# Variants of a nanobody against the toxin RelE

The nanobody examined here covers a surface of RelE, the toxin of an addiction module from Hyphomicrobiales, made of a largely helical patch and neighbouring loops. Every structure described below, and every effect on binding, is a computational prediction rather than a measurement.

Target sequence: MKLVWTARAKADLRAIALYVADFSPTAALALVRRLRSAAAQLVDYPHSGRAGRVEETRELVVAGTSYILPYRVRDGRVEILAVLHASRQWPGQL

Starting nanobody sequence: ELQLVESGGGLVQAGGSLTVSCAASGDGVSIIVMGWSRQAPGKERELVAEIFDSGTINYADTVKGRFTISRDNAKNTLYLQMNSLKPEDTAMYYCAALYLYRNVLKIHWGQGTQVTVSG

The predicted pose of the binder on its target:
Amino acid sequence: MKLVWTARAKADLRAIALYVADFSPTAALALVRRLRSAAAQLVDYPHSGRAGRVEETRELVVAGTSYILPYRVRDGRVEILAVLHASRQWPGQL
Amino acid sequence: ELQLVESGGGLVQAGGSLTVSCAASGDGVSIIVMGWSRQAPGKERELVAEIFDSGTINYADTVKGRFTISRDNAKNTLYLQMNSLKPEDTAMYYCAALYLYRNVLKIHWGQGTQVTVSG
């Protein structure tokens, strides 16, 4: 099982890191590590996230953060589709 | 929502000491990191010191050994004790926090307190 970050998910992660790094580069690094670590665990437990709001997707709530990782499992891959803030409008298509 | 109120800035002679404080208040907030940043005229803002909810503390190299950050959890107040002050420490000192409010990750910046070190 392979882990893939889509272009959208990579851009989301970069934007989050830049926002936090304006205050604390150390805090930004810690957050990025936590998000990547949570995503990596899906390789071993691909169905551990809850059923997603978008058909054929699942959602991982990242403990200790305000972030959710919508993802899907297909073709031997876990695909991280975005990095979303818990209170943000869900995109109509991932 | 989080509020941060700085105090304790002022004029001090080189070699002197000064403490600045930051009182934090807000219902339903979970503070992850609090810290002090400073900005001198014509320069970029620089992180001076920070303290995490774990108790981990980081200092900028330019202040190590001279400045001490601490937090009084009972008063919800952050302190920066500044010793052996130099003219290059002259700046506006801002308190800031990274926090969660209703699961929203936010940064709040105080209005700042001026520290002026005369030689």

Residues are numbered sequentially along each chain, without an antibody numbering scheme. In the starting model, the binder's Val33, Ala96, Leu98, Ile107 and Trp109 gather around the target's Phe23. Nearby, CDR2 meets the target's Ser24, Thr26 and Ala27, and framework Arg45 forms a salt bridge with the target's Asp22. CDR3 also covers RelE's Tyr19 and Val20 and reaches its loop residues Ser66, Tyr67 and His85. Each trial mutates the binder, starting from the best design so far.

## 1. Asp53→Asn

Asp53, in CDR2, has no lasting contact with the target, and the mutation removes its charge while keeping its size. In silico, the variant's affinity improves over that of the starting design, and Asn53 is carried forward.

Asn53 has no lasting contact either, but others appear: the binder's Leu47 meets the target's Phe23, its Glu50 hydrogen-bonds to Thr26, and its Ile107 reaches Val20. The benefit may therefore be indirect, arising from a small shift in how the binder sits.

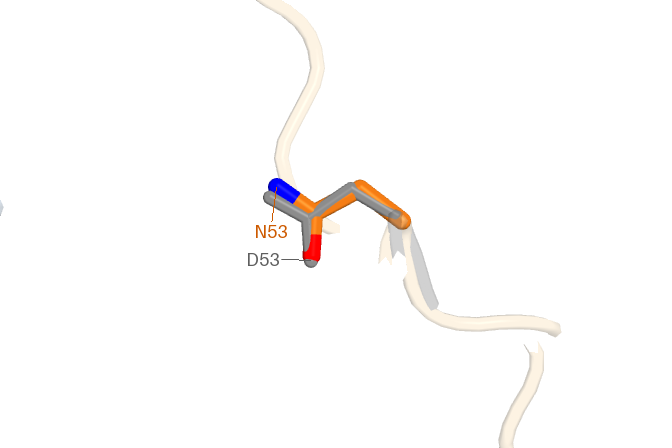
Asp53→Asn is shown with the old side chain gray and the new one orange; target residues, blue in close-ups, are here too distant to be drawn. The close-ups each come from a single predicted structure, whose polar contacts are dashed; some don't hold up in repeat predictions, and the text doesn't count them.

## 2. Gly35→Met

Gly35, in CDR1, only grazes the target's Phe23. For the Gly35→Met variant, the predicted strength of binding shrinks sharply, and glycine stays.

No reliable bound structure emerges. Glycine probably leaves room for the target's aromatic ring, room that a long methionine side chain would occupy.

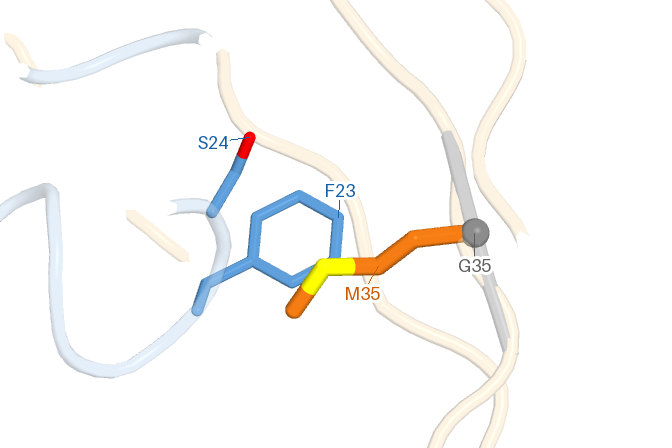
Gly35→Met is laid onto the earlier design's pose, beside the target's Phe23 and Ser24.

## 3. Val33→Asn

Val33, also in CDR1, rests against the target's Phe23. Versus the best design so far, the Val33→Asn variant is predicted to be about as good a binder, and valine is retained.

Asn33 still lies against Phe23, which suggests that a compact polar side chain can serve here. The hydrogen bond from the binder's Glu50 to the target's Thr26 disappears at no evident cost.

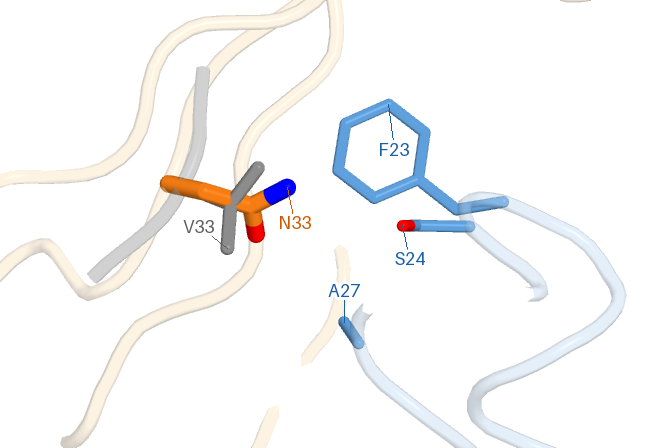
Val33→Asn is shown with the target's Phe23, Ser24 and Ala27.

## 4. Ile107→Leu

Ile107, in CDR3, makes a backbone hydrogen bond to the target's Tyr19 and nestles against Tyr19, Val20 and Phe23. Ile107→Leu, compared with the best design so far, produces looser predicted binding and is set aside.

Leu107 keeps the hydrogen bond and the aromatic contacts but loses Val20. Since the side chains are isomers, the position of the branch seems to determine how well they fill this hydrophobic patch.

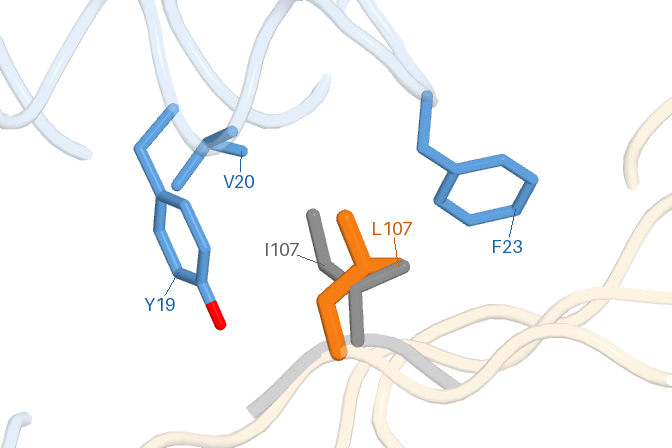
Ile107→Leu is shown with the target's Tyr19, Val20 and Phe23.

## 5. Phe52→Leu and Leu105→Asp

Phe52, in CDR2, covers the target's Thr26 and Ala27, while Leu105, in CDR3, leans on its Tyr67 and makes a backbone hydrogen bond to His85. Benchmarked against the best design so far, the double variant ranks far lower for predicted binding, and neither mutation is kept.

The binder cannot be placed with confidence. Leucine offers less flat surface than phenylalanine, and aspartate brings a charge to a hydrophobic contact, so either or both could be responsible.

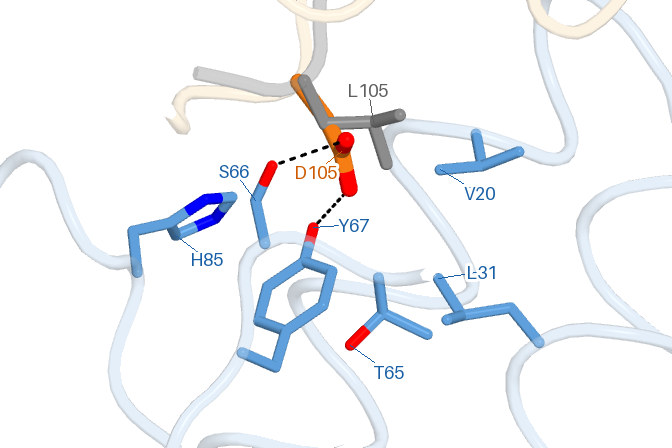
Leu105→Asp is shown with the target's Val20, Leu31, Thr65, Ser66, Tyr67 and His85.

## 6. Lys106→Tyr and Ile107→Phe

Both mutations put aromatic rings into CDR3, where Lys106 brushes the target's Tyr19 and Ile107 sits on Tyr19, Val20 and Phe23. In silico, affinity declines steeply relative to the best design so far, which stands unchanged.

The modelled complex is too uncertain to supply contacts. Given that even leucine fares worse at position 107, phenylalanine may fit poorly there, but its effect cannot be separated from that of Tyr106.

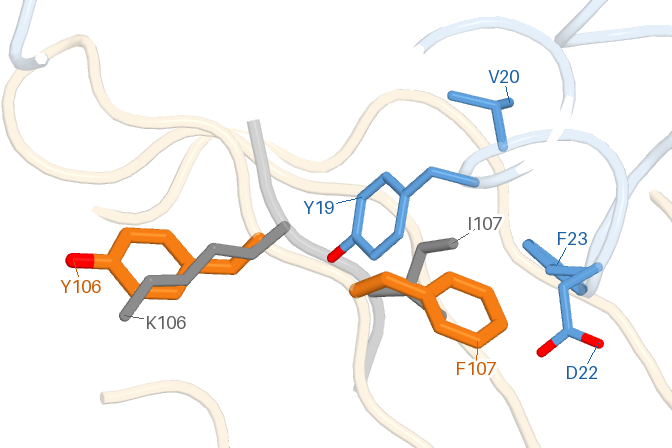
Lys106→Tyr and Ile107→Phe are laid onto the earlier design's pose, with the target's Tyr19, Val20, Asp22 and Phe23.

## 7. Asn103→Gly

Asn103, in CDR3, makes only glancing contact with the target's Ser66 and His85. For the Asn103→Gly variant, the computed strength of binding persists at about the same level, and the best design so far is unchanged.

Gly103 forms a backbone hydrogen bond to Ser66. Glycine may let the loop approach more closely, with its added flexibility offsetting the gain.

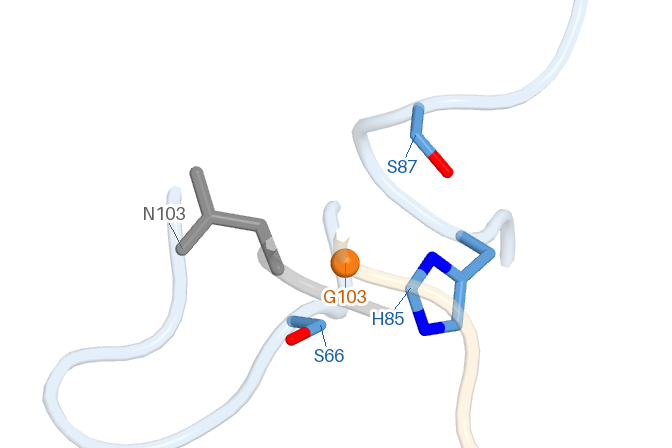
Asn103→Gly is shown with the target's Ser66, His85 and Ser87.

## 8. Glu50→Tyr

Glu50, in CDR2, hydrogen-bonds to the target's Ser24 and Thr26. Versus the best design so far, the Glu50→Tyr variant is expected to be much the weaker binder, so glutamate remains.

No dependable binding geometry is found. A carboxylate readily accepts hydrogen bonds from such small polar residues, and a bulky, neutral phenol probably cannot reproduce that arrangement.

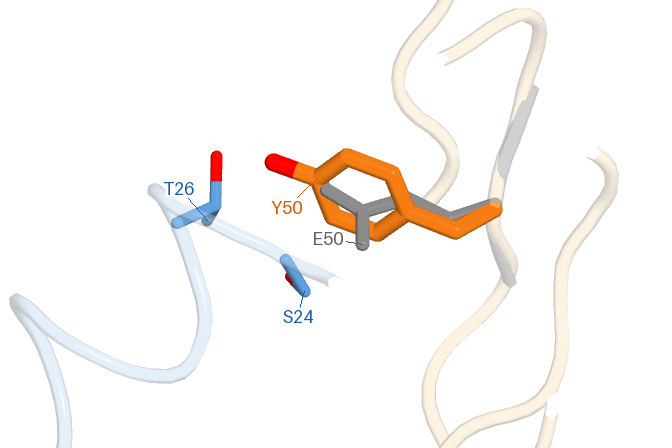
Glu50→Tyr is laid onto the earlier design's pose, beside the target's Ser24 and Thr26.

## 9. Val104→Tyr

Val104, in CDR3, lies against the target's His85. Compared with the best design so far, Val104→Tyr produces looser modelled binding and is not adopted.

Tyr104 touches both His85 and Ser87, while the binder's Leu47 shifts from the target's Phe23 to Ser24. The larger ring may nudge the binder out of its preferred seating, outweighing the added contact.

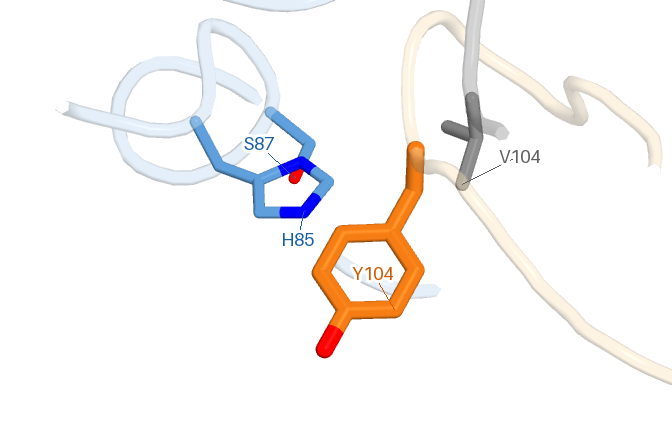
Val104→Tyr is shown with the target's His85 and Ser87.

## 10. Phe52→Lys

This mutation replaces the CDR2 ring that covers the target's Thr26 and Ala27 with a flexible, charged chain. Benchmarked against the best design so far, the variant ranks far lower for predicted binding, and Phe52 stays.

The variant has no well-defined position on RelE. Lysine is probably a poor substitute for a broad nonpolar face over these small residues, a reading consistent with trial 5, where the ring is also removed.

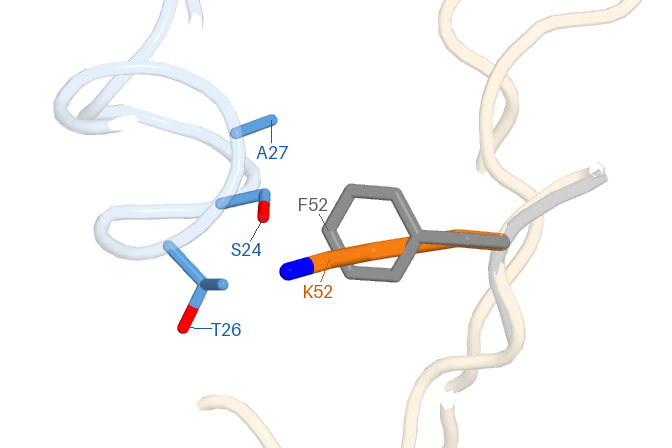
Phe52→Lys is laid onto the earlier design's pose, with the target's Ser24, Thr26 and Ala27.

## 11. Ala96→Leu and Leu98→Phe

In CDR3, Ala96 touches the target's Phe23, and Leu98 touches both Val20 and Phe23. With both side chains enlarged, computed affinity falls far below that of the best design so far, and the pair is discarded.

No trustworthy complex results. Crowding around Phe23 is a plausible cause, although the trial cannot assign it to either mutation.

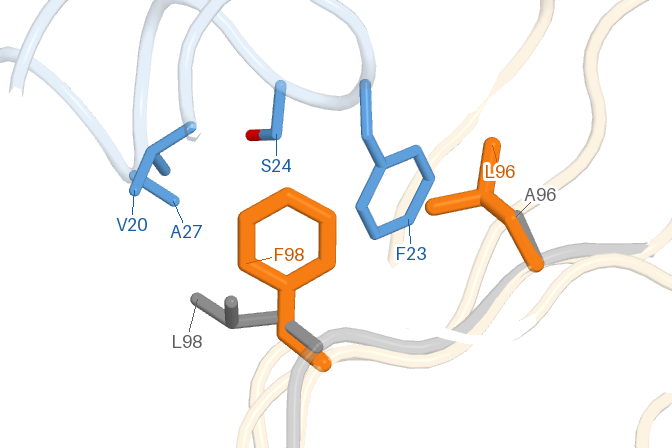
Ala96→Leu and Leu98→Phe are laid onto the earlier design's pose, with the target's Val20, Phe23, Ser24 and Ala27.

## 12. Val33→Ile

Isoleucine adds one carbon to the CDR1 valine that adjoins the target's Phe23. For this variant, the predicted strength of binding shrinks greatly, and Val33 is kept.

The bound arrangement is too uncertain to interpret. Because asparagine is tolerated here and isoleucine is not, size and shape appear to matter more than hydrophobicity.

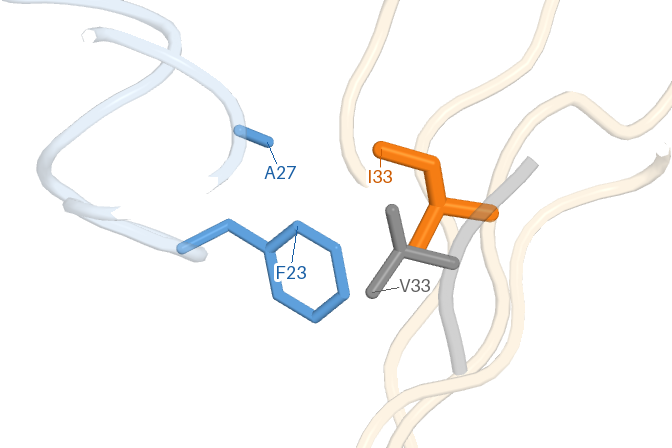
Val33→Ile is shown with the target's Phe23 and Ala27.

## 13. Ile32→Gln and Asn103→Gly

Ile32, in CDR1, has no persistent contact with RelE, and Asn103, in CDR3, skims the target's Ser66 and His85. Versus the best design so far, the double variant is predicted to be the stronger binder, and both mutations are carried forward.

Gly103 again makes a backbone hydrogen bond to Ser66, whereas Gln32 finds no stable partner on the target. Since Asn103→Gly alone changes little in trial 7, the gain seems to require Gln32, by itself or together with the glycine. The contacts do not explain why.

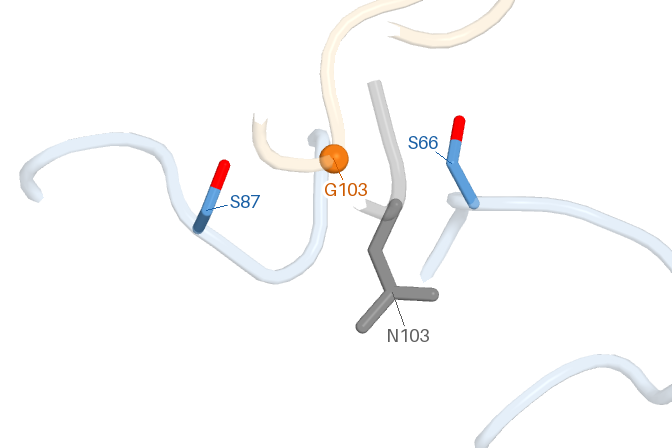
Asn103→Gly is shown with the target's Ser66 and Ser87.

## 14. Leu100→Ile

Leu100, in CDR3, scarcely reaches the target's Ser66. Leu100→Ile, compared with the best design so far, produces tighter predicted binding and is adopted.

Ile100 settles against Ser66, and the binder's Leu105 regains the contact with the target's Tyr67 seen in earlier designs. Branching nearer the backbone may both improve the local fit and steady CDR3 against this target loop.

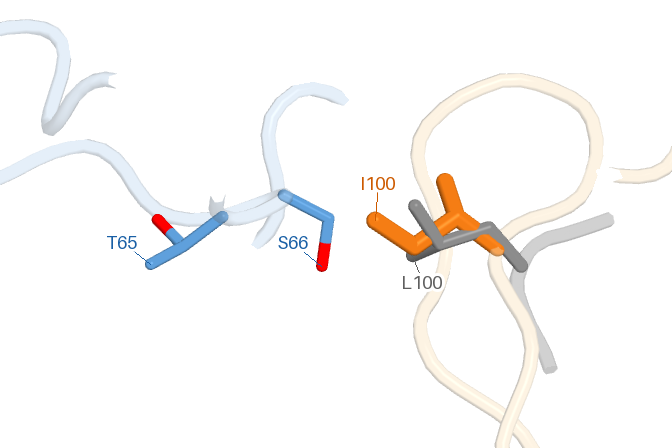
Leu100→Ile is shown with the target's Thr65 and Ser66.

## 15. Val104→Leu

This mutation lengthens the CDR3 side chain that rests on the target's His85. Benchmarked against the best design so far, the variant ranks lower for computed binding, and valine stays.

Leu104 still touches His85, and the binder's Leu105 gains a backbone hydrogen bond to that residue, so the contacts do not account for the decline. Together with the tyrosine variant, the result suggests that position 104 suits a compact side chain.

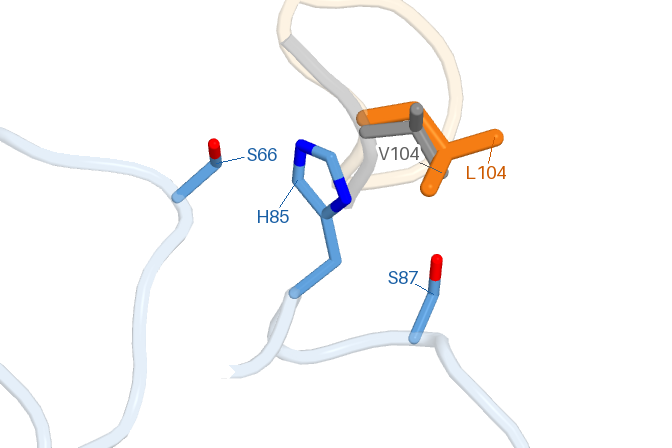
Val104→Leu is shown with the target's Ser66, His85 and Ser87.

## 16. Glu50→His

In the best design so far, Glu50 of CDR2 hydrogen-bonds to the target's Ser24. In silico, the Glu50→His variant's affinity declines sharply relative to that design, and the mutation is dropped.

The variant adopts no convincing bound position. Like tyrosine, histidine substitutes a ring for a flexible acidic chain, which suggests a need for glutamate's charge, shape or both.

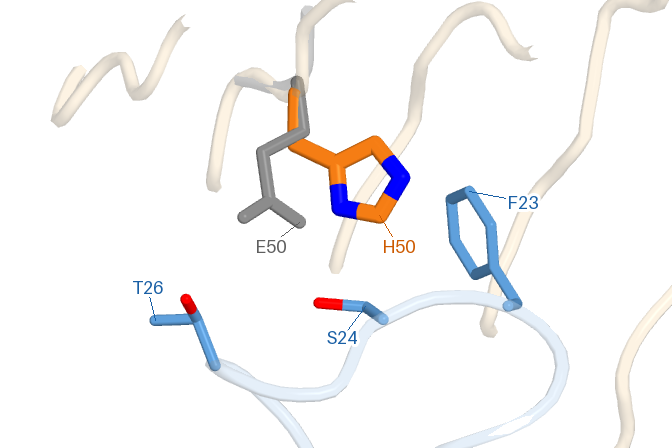
Glu50→His is laid onto the earlier design's pose, with the target's Phe23, Ser24 and Thr26.

## The best design and what RelE favors

The best design overall is that of trial 14, carrying Ile32→Gln, Asp53→Asn, Leu100→Ile and Asn103→Gly. It ranks far above the starting design for predicted binding, and its interface is modelled with moderate confidence.

Final nanobody sequence: ELQLVESGGGLVQAGGSLTVSCAASGDGVSIQVMGWSRQAPGKERELVAEIFNSGTINYADTVKGRFTISRDNAKNTLYLQMNSLKPEDTAMYYCAALYIYRGVLKIHWGQGTQVTVSG

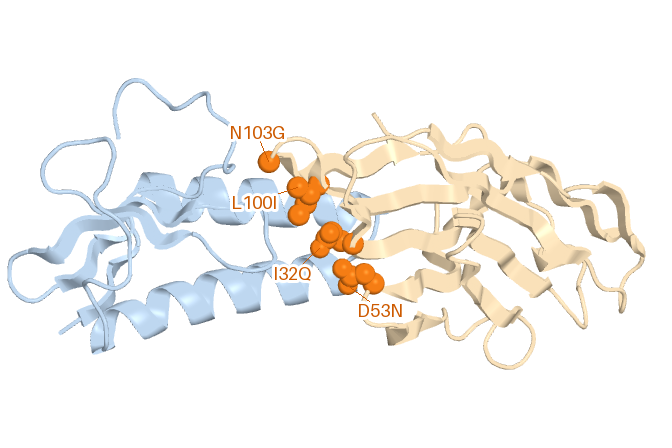
The whole final complex is shown with the target pale blue, the binder pale orange and the side chains that differ from the start as orange spheres.

The predictions favor a close-fitting, mostly nonpolar enclosure for the target's Phe23, built from the binder's Val33, Leu47, Ala96, Leu98, Ile107 and Trp109. They prefer a compact residue at binder position 33, glycine at 35, and isoleucine at 107, where it also spans the target's Tyr19 and Val20. In CDR2, they favor glutamate at 50 to hydrogen-bond with the target's Ser24, and phenylalanine at 52 to cover Thr26 and Ala27.

Along RelE's loops, the preferred binder has Ile100 against the target's Ser66, a small Val104 against His85, and Leu105 against Tyr67, with a backbone hydrogen bond to Ser66. Asn53, and Gln32 in the company of Gly103, are also favored, although neither amide holds a contact with the target.

The models argue against extra bulk around the target's Phe23, rings at binder position 50, lysine at 52 and larger side chains at 104. On weaker evidence, from a paired mutation, they also discourage placing a negative charge against the target's Tyr67.